The target is an AraC effector-binding domain-containing protein from Enterococcus, possibly just one domain of it.

Target sequence: MDFCVESMDAFQLLGKAERQFINIVQANKFWDLCKQDGTLERLTRYSTSLDKEYIGIADSSSYDGKSYLYYIATPFDGNAIPDGFMTIHLPASLWIKFTCSSFVLDTANKDIWAYIYSEFFPASEYKPTEYQLEVYPCGDGSYSENKAEIWISVKTKA

Starting nanobody (VHH), numbered sequentially along the chain: QVQLVESGGGSVQAGGSLRLSCAASGNTSSLELMGWFRQGPGKEREGVASINRKKDRRYYTDSVKGRFTISQDNAKNTIYLQMNSLKPEDTAMYFCAGADWVALGGHEPYAYQYWGRGTQVTVSS

Predicted complex (target, then binder):
């Protein structure tokens, strides 16, 4: 799986949060709800990115032993928060960005995560920190509809 | 390297109790997540309980809530699994696992870097 390492300044997103319970929760259900109720369409309208990407965010710093906060969001640099949304602020960090097929990501999430945490990180000079992002192109037909990225916030091992 | 060594397995009648121990040794200063998994015959390995050692936060799979307790002794780099009211369906090989970071699949085997050899628990009816 191809990857690159990138240092990024802090950035802001607009989206919705849901607390996901480890033994019950499927992020797919939250994605489906947001698709069906018009949330994703609204995020596309407010997005300040040219790509209008959707971003799923798992925040490990919110993990309480049974659940964590998960967000569905898009890049947003405005000051007025649209009704029903919140801003999410991600800190400046080093990121590892994996490129994968959005089709493969959706059907093989366990295999990809197993590779990342069981093979990639142990062999690398990096350790994961608080954030795991799933970056989907919004897909207006001009972007590769089968491409997605996984972004993991990291720091170098001590 | 971290080494994990389980102990405390054995055979017990239904309704009985056992206490498993897992001692961690080696480079344990970065060891953040520890947990217990089990694997019955012909089944996939499943998470039972976990503890974030630094935040002292604990998780249990539904089938063991109220019966099993995970705990730790940081001075000994050891975690425990107190198993009460044991049932025949608790029969499995029990594995200790550990990781230097918290992955959000914390109850999936892929979230863990270090594994013990396992200790057998057998509950007879």
């Amino acid at each position: 799986m191809d990857f690159c390492v990138e240092s990024m300044d802090a950035f802001q997103l607009l989206g919705k949060a849901e607390r996901q319970f480890i033994n019950i929760v499927q992020a797919n259900k939250f994605w489906d709800l947001c698709k069906q109720d018009g949330t994703l369409e609204r995020l596309t309208r407010y997005s300040t990115s040219l790509d209008k990407e959707y971003i799923g965010i798992a925040d490990s710093s919110s993990y309480d032993g049974k659940s964590y906060l998960y967000y569905i969001a898009t890049p947003f640099d405005g000051n007025a928060i649209p009704d029903g949304f919140m801003t999410i602020h991600l800190p400046a960090s080093l990121w590892i960005k994996f490129t994968c097929s959005s089709f493969v990501l959706d059907t093989a999430n366990k295999d990809i995560w197993a590779y990342i945490y069981s093979e990639f990180f142990p062999a690398s000079e990096y350790k994961p920190t608080e954030y795991q992002l799933e970056v989907y192109p919004c897909g207006d037909g001009s972007y590769s509809e089968n491409k997605a990225e996984i972004w993991i916030s990291v720091k170098t091992k001590a | 390297q971290v080494q994990l060594v389980e102990s405390g397995g054995g055979s017990v009648q239904a309704g009985g109790s056992l206490r498993l121990s897992c001692a961690a040794s080696g480079n344990t200063s970065s060891l953040e997540l520890m947990g217990w998994f089990r694997q019955g015959p012909g089944k996939e390995r499943e998470g039972v309980a976990s503890i974030n050692r630094k935040k002292d936060r604990r998780y249990y799979t539904d089938s063991v809530k109220g019966r099993f307790t995970i705990s730790q002794d940081n001075a000994k780099n050891t975690i425990y699994l107190q198993m009460n009211s044991l049932k025949p369906e608790d029969t499995a090989m029990y594995f200790c696992a550990g990781a230097d970071w918290v992955a959000l699949g914390g109850h999936e085997p892929y979230a863990y870097q270090y594994w013990g050899r396992g200790t057998q628990v057998t509950v007879s009816s």

The site on the target combines helical residues (Ser60, Lys110, Trp113, Ala114, Tyr117, Ser118, Phe121, Pro122), strand residues (Ala58, Asp59, Tyr68, Lys127, Pro128, Gln132) and loops (Ile22, Asn23, Tyr63 to Gly65). Nothing here is measured: structures and binding effects are all computational predictions. Each mutant is built on the baseline, the best design so far.

## Mutant 1: positions 58 and 101

With binder Arg58 to Tyr and Trp101 to Asp, predicted binding gets far worse. Arg58 in CDR2 only grazes target Gly65, but Trp101 in CDR3 lies against target Phe121, Pro122, Lys127 and Pro128. The mutant cannot be placed reliably. A small carboxylate is a poor substitute on that largely nonpolar surface, though either replacement could contribute.

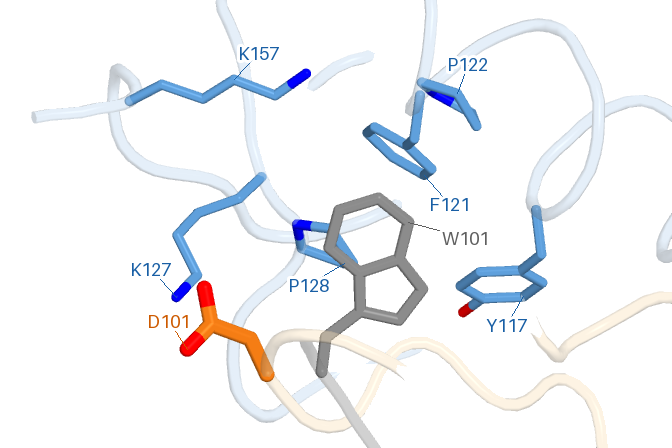
Trp101 to Asp, overlaid on the earlier pose near target Phe121, Pro122 and Lys127, with the old side chain gray, the new one orange and target residues blue. In every panel, a dashed line is a polar contact in that particular model; a bond that most other predictions lack is treated as absent in the text.

## Mutant 2: positions 59 and 101

For the Tyr59 to Arg and Trp101 to Glu mutant, the modelled interface binds far worse. Binder Tyr59 in CDR2 normally rests on target Gly65 and Lys66. Two aromatic contacts are traded for charges, and no dependable pose emerges. Glutamate's extra length probably cannot replace an indole either.

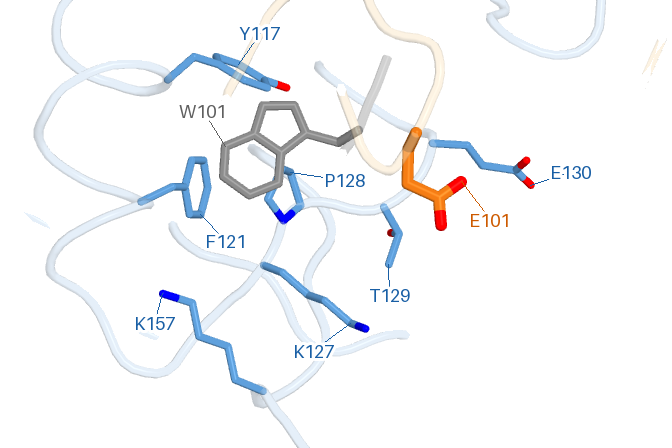
Trp101 to Glu near target Tyr117, Phe121, Lys127 and Pro128.

## Mutant 3: positions 58 and 106

Introduced together, Arg58 to Ile and Gly106 to Pro improve predicted binding. Binder Ile58 still only grazes target Gly65, while Pro106 brushes target Tyr63, where the glycine had no lasting contact. Binder Arg57 gains Tyr63, and Tyr59 leaves target Gly65 and Lys66. Proline may stiffen CDR3 usefully, but the credit cannot be divided. Both replacements join the baseline.

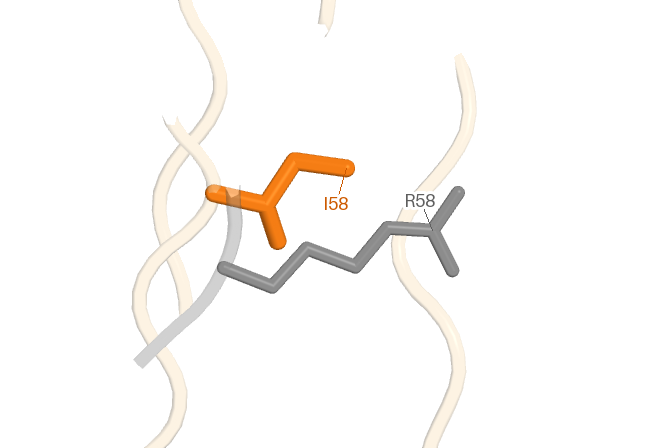
Arg58 to Ile, with no target residue close enough to draw.

## Mutant 4: positions 100 and 110

Relative to the baseline, Asp100 to Ile with Tyr110 to Arg is predicted to bind far worse. In CDR3, Asp100 lightly touches target Lys127, while Tyr110 covers target Trp113, Ala114 and Tyr117 and makes a backbone hydrogen bond with Ser118. The mutant's placement is uncertain. Arginine likely suits that nonpolar helix face poorly, and isoleucine removes a charge near the lysine.

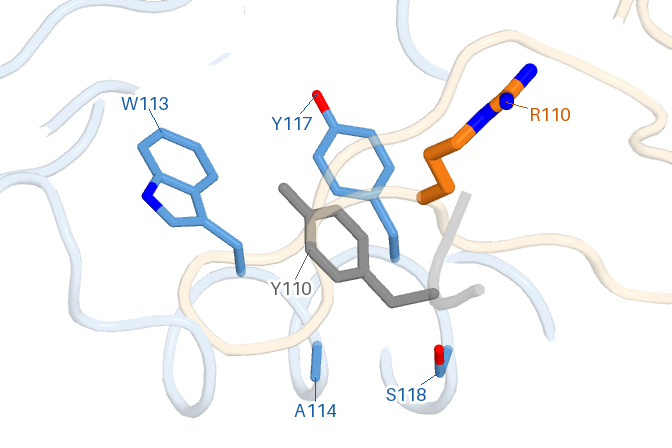
Tyr110 to Arg, overlaid on the earlier pose beside target Trp113, Ala114, Tyr117 and Ser118.

## Mutant 5: positions 59 and 108

If Tyr59 to Val and Glu108 to Trp were made, binding would be expected to suffer badly. In this baseline, binder Tyr59 leans on target Ile22, and Glu108 in CDR3 forms a salt bridge with target Lys110. No convincing pose survives. Valine may be too short, and tryptophan cannot supply the negative charge.

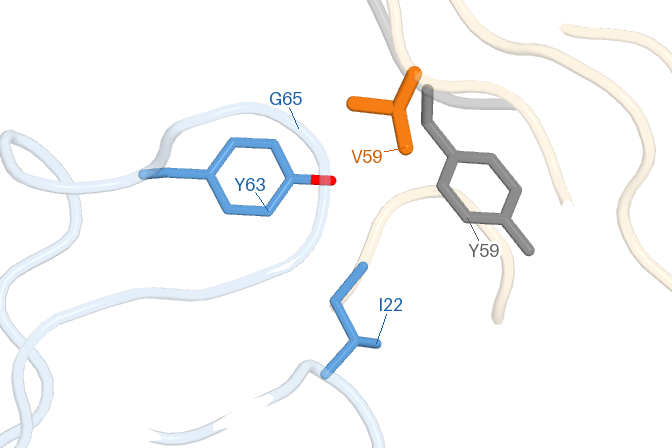
Tyr59 to Val, overlaid on the earlier pose near target Ile22, Tyr63 and Gly65.

## Mutant 6: position 100

When it comes to Asp100 to Asn alone, predicted binding gets worse. The binder's light contact with target Lys127 disappears. The amide keeps the size but drops the charge, which suggests that attraction to the lysine matters despite the marginal contact.

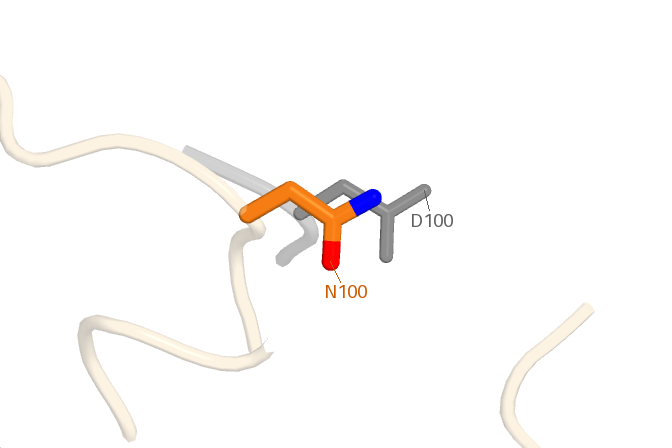
Asp100 to Asn, with no target residue near enough to show.

## Mutant 7: positions 59 and 110

The Tyr59 to Lys and Tyr110 to Pro mutant has a far weaker predicted interface. The binder gives up the rings that meet target Ile22 and the Trp113 helix, and cannot be positioned with confidence. Proline offers much less surface and restricts the backbone, which could also disturb the hydrogen bond to target Ser118.

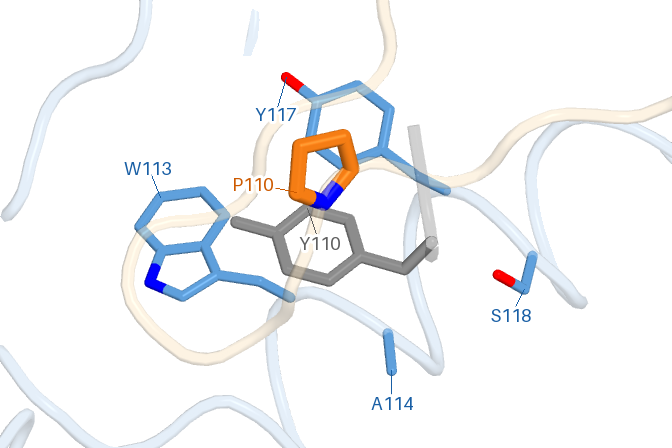
Tyr110 to Pro, overlaid on the earlier pose by target Trp113, Ala114, Tyr117 and Ser118.

## Mutant 8: positions 57 and 110

In this binder, Arg57 to Thr with Tyr110 to Val severely impairs predicted binding. Arg57 in CDR2 lies along target Tyr63, and Tyr110 spans the helix face. Both replacements are short and beta-branched, so they may not reach those partners. The resulting pose is too uncertain to read contacts from.

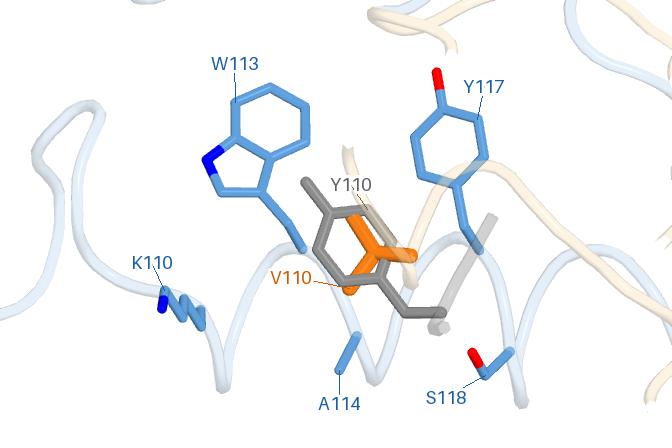
Tyr110 to Val near target Trp113, Ala114, Tyr117 and Ser118.

## Mutant 9: position 104

Compared with the baseline, Leu104 to Thr is expected to bind worse. The CDR3 leucine nestles against target Ser60 and Tyr68, whereas threonine hydrogen-bonds to target Gln132 instead. The polar contact apparently does not repay the lost packing, perhaps because burying a hydroxyl costs hydrogen bonds to water.

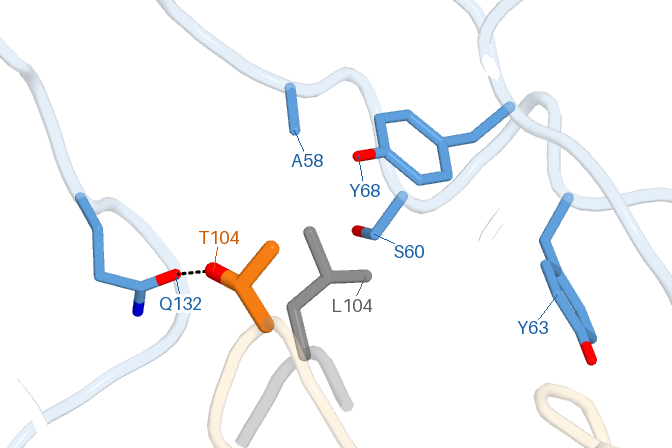
Leu104 to Thr among target Ala58, Ser60, Tyr63, Tyr68 and Gln132.

## Mutant 10: positions 103 and 107

Making Ala103 to Met and His107 to Ile would sharply compromise predicted binding. These CDR3 residues sit against target Tyr117 and Ile22, respectively, and the mutant finds no trustworthy pose. Methionine may crowd the space alanine fits, or branched isoleucine may distort the loop. Added hydrophobicity is no guarantee of fit.

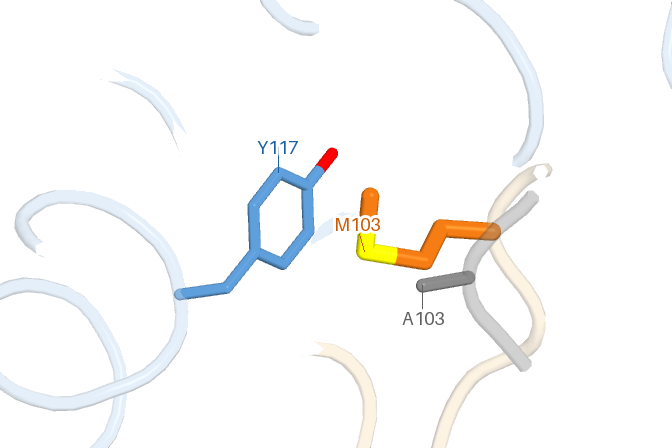
Ala103 to Met beside target Tyr117.

## Mutant 11: positions 52 and 111

With Asn52 to Asp and Ala111 to Val, predicted binding gets better. Binder position 52 in CDR2 has no persistent target contact either way. Val111 in CDR3 just reaches target Tyr117, which the alanine does not. That could extend the nonpolar patch, but so small a contact hardly explains the gain, and neither replacement is isolated. Both are carried forward.

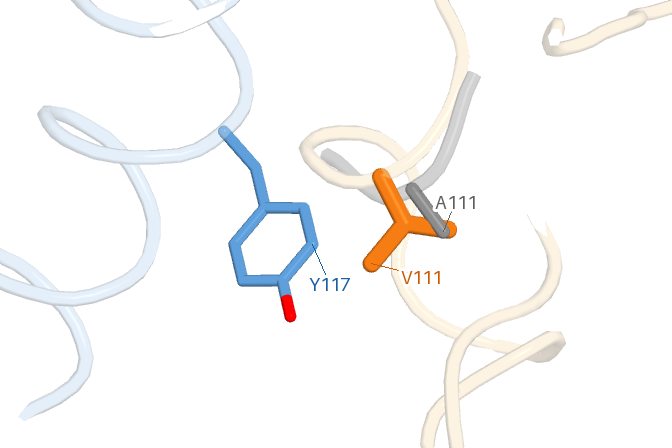
Ala111 to Val next to target Tyr117.

## Mutant 12: positions 58 and 110

For Ile58 to Thr with Tyr110 to Leu, the computed interface binds far worse. Binder Tyr110 now touches target Lys110, Trp113, Ala114 and Tyr117, but leucine keeps only Tyr117. Thr58 drifts off target Gly65. Binder Tyr59 moves from target Ile22 to Tyr63, His107 also loses Ile22, and Glu108 loses target Lys110. Leucine seems unable to cover the helix as the ring does, though Thr58 may share the blame.

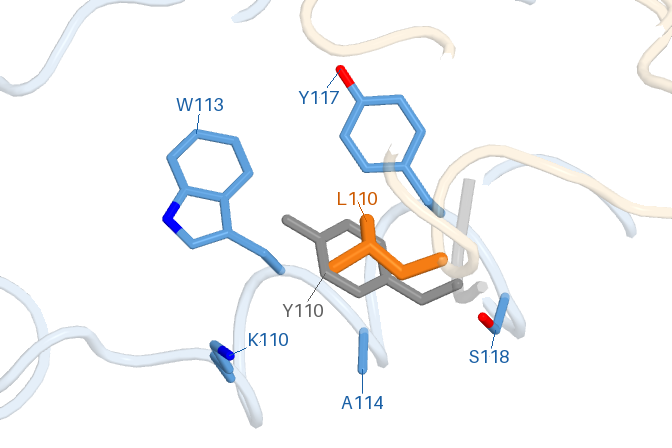
Tyr110 to Leu by target Lys110, Trp113, Ala114 and Tyr117.

## Mutant 13: positions 103 and 107

Introducing Ala103 to Ser and His107 to Asp has essentially no effect on predicted binding. Binder Ser103 lets go of target Tyr117, and Asp107 shifts from target Ile22 to neighbouring Asn23. Small polar residues seem tolerable here, unlike the methionine and isoleucine pair, although opposing effects could cancel. The baseline is unchanged.

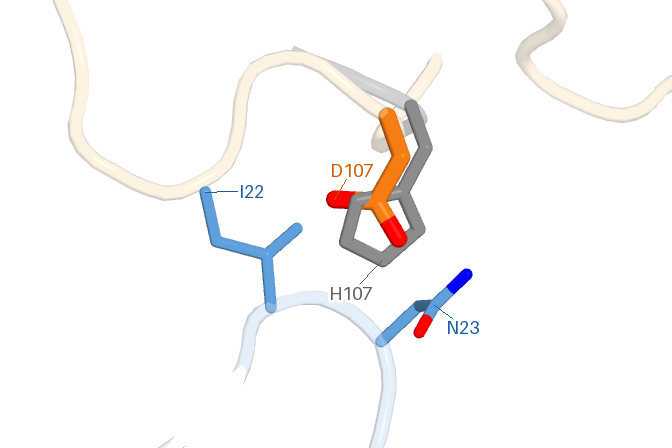
His107 to Asp near target Ile22 and Asn23.

## Mutant 14: positions 100 and 110

Against the baseline, Asp100 to Asn with Tyr110 to Ile is predicted to bind far worse. Binder Asp100 now makes a backbone hydrogen bond with target Lys127, and Tyr110 covers the helix; the mutant has no reliable placement. Asn100 alone is less damaging on the earlier baseline, so losing the ring probably adds to the penalty.

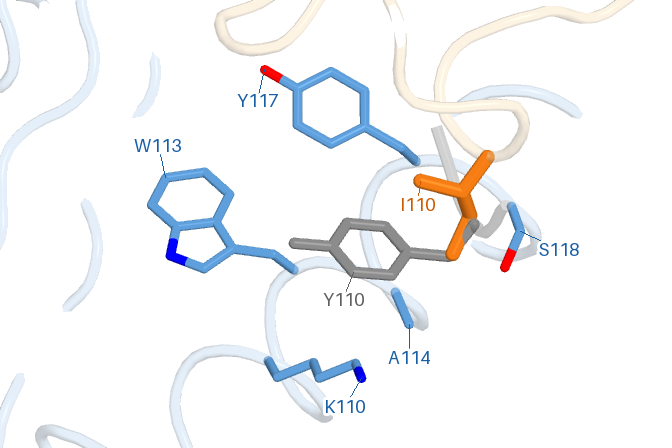
Tyr110 to Ile near target Lys110, Trp113, Ala114 and Tyr117.

## Mutant 15: positions 31 and 58

If Leu31 to Ile and Ile58 to Lys were made, modelled binding would be compromised. Binder position 31 in CDR1 stays clear of the target, and Lys58 loses the faint contact with target Gly65. As in mutant 12, binder Tyr59 swaps target Ile22 for Tyr63, His107 leaves Ile22, and Glu108 leaves target Lys110. Both mutants replace Ile58, hinting that it helps position its neighbours.

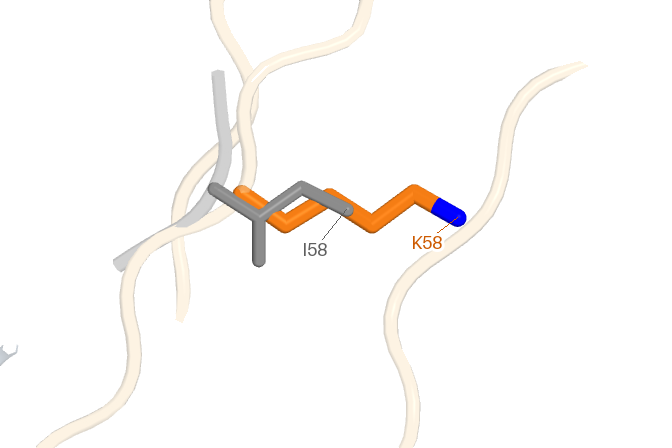
Ile58 to Lys, with the old binder overlaid on the new pose and no target residue close enough to draw.

## Mutant 16: position 57

As for Arg57 to Ile, predicted binding gets better. Binder Ile57 keeps the contact with target Tyr63 and adds Asp64. Even beside that aspartate, a compact hydrophobe appears to serve better than a flexible cation, perhaps by fitting the ring more snugly. This replacement is kept.

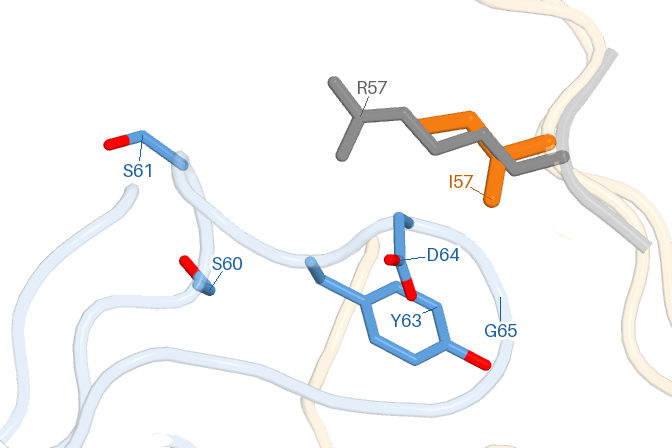
Arg57 to Ile beside target Tyr63, Asp64 and Gly65.

## What this target wants

The best design carries Asn52 to Asp, Arg57 to Ile, Arg58 to Ile, Gly106 to Pro and Ala111 to Val. It is predicted to bind far better than the start, with moderate confidence in the modelled interface.

Final sequence: QVQLVESGGGSVQAGGSLRLSCAASGNTSSLELMGWFRQGPGKEREGVASIDRKKDIIYYTDSVKGRFTISQDNAKNTIYLQMNSLKPEDTAMYFCAGADWVALGPHEPYVYQYWGRGTQVTVSS

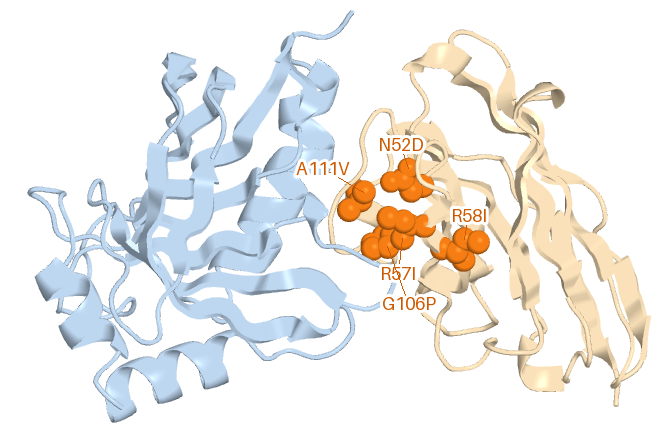
The whole final complex, with the target pale blue, the binder pale orange and side chains that differ from the start as orange spheres.

The predictions favor large aromatics in CDR3: Trp101 against target Tyr117, Phe121, Pro122, Lys127 and Pro128, and Tyr110 across target Trp113, Ala114 and Tyr117. Every mutant replacing either fares far worse, though always alongside another replacement.

Around target Tyr63 and Ile22, they favor nonpolar packing from binder Ile57, Leu104, Pro106 and Tyr59, with Ile58 as possible support. Single replacements back Ile57 and Leu104 directly. Near target Lys127 they favor negative charge: binder Asp100, plus Glu32, which forms a salt bridge to it in the final model.

On these predictions, avoid acids at binder position 101, nonaromatic residues at 59 or 110, threonine at 104, neutralizing 100, and pairing Met103 with Ile107.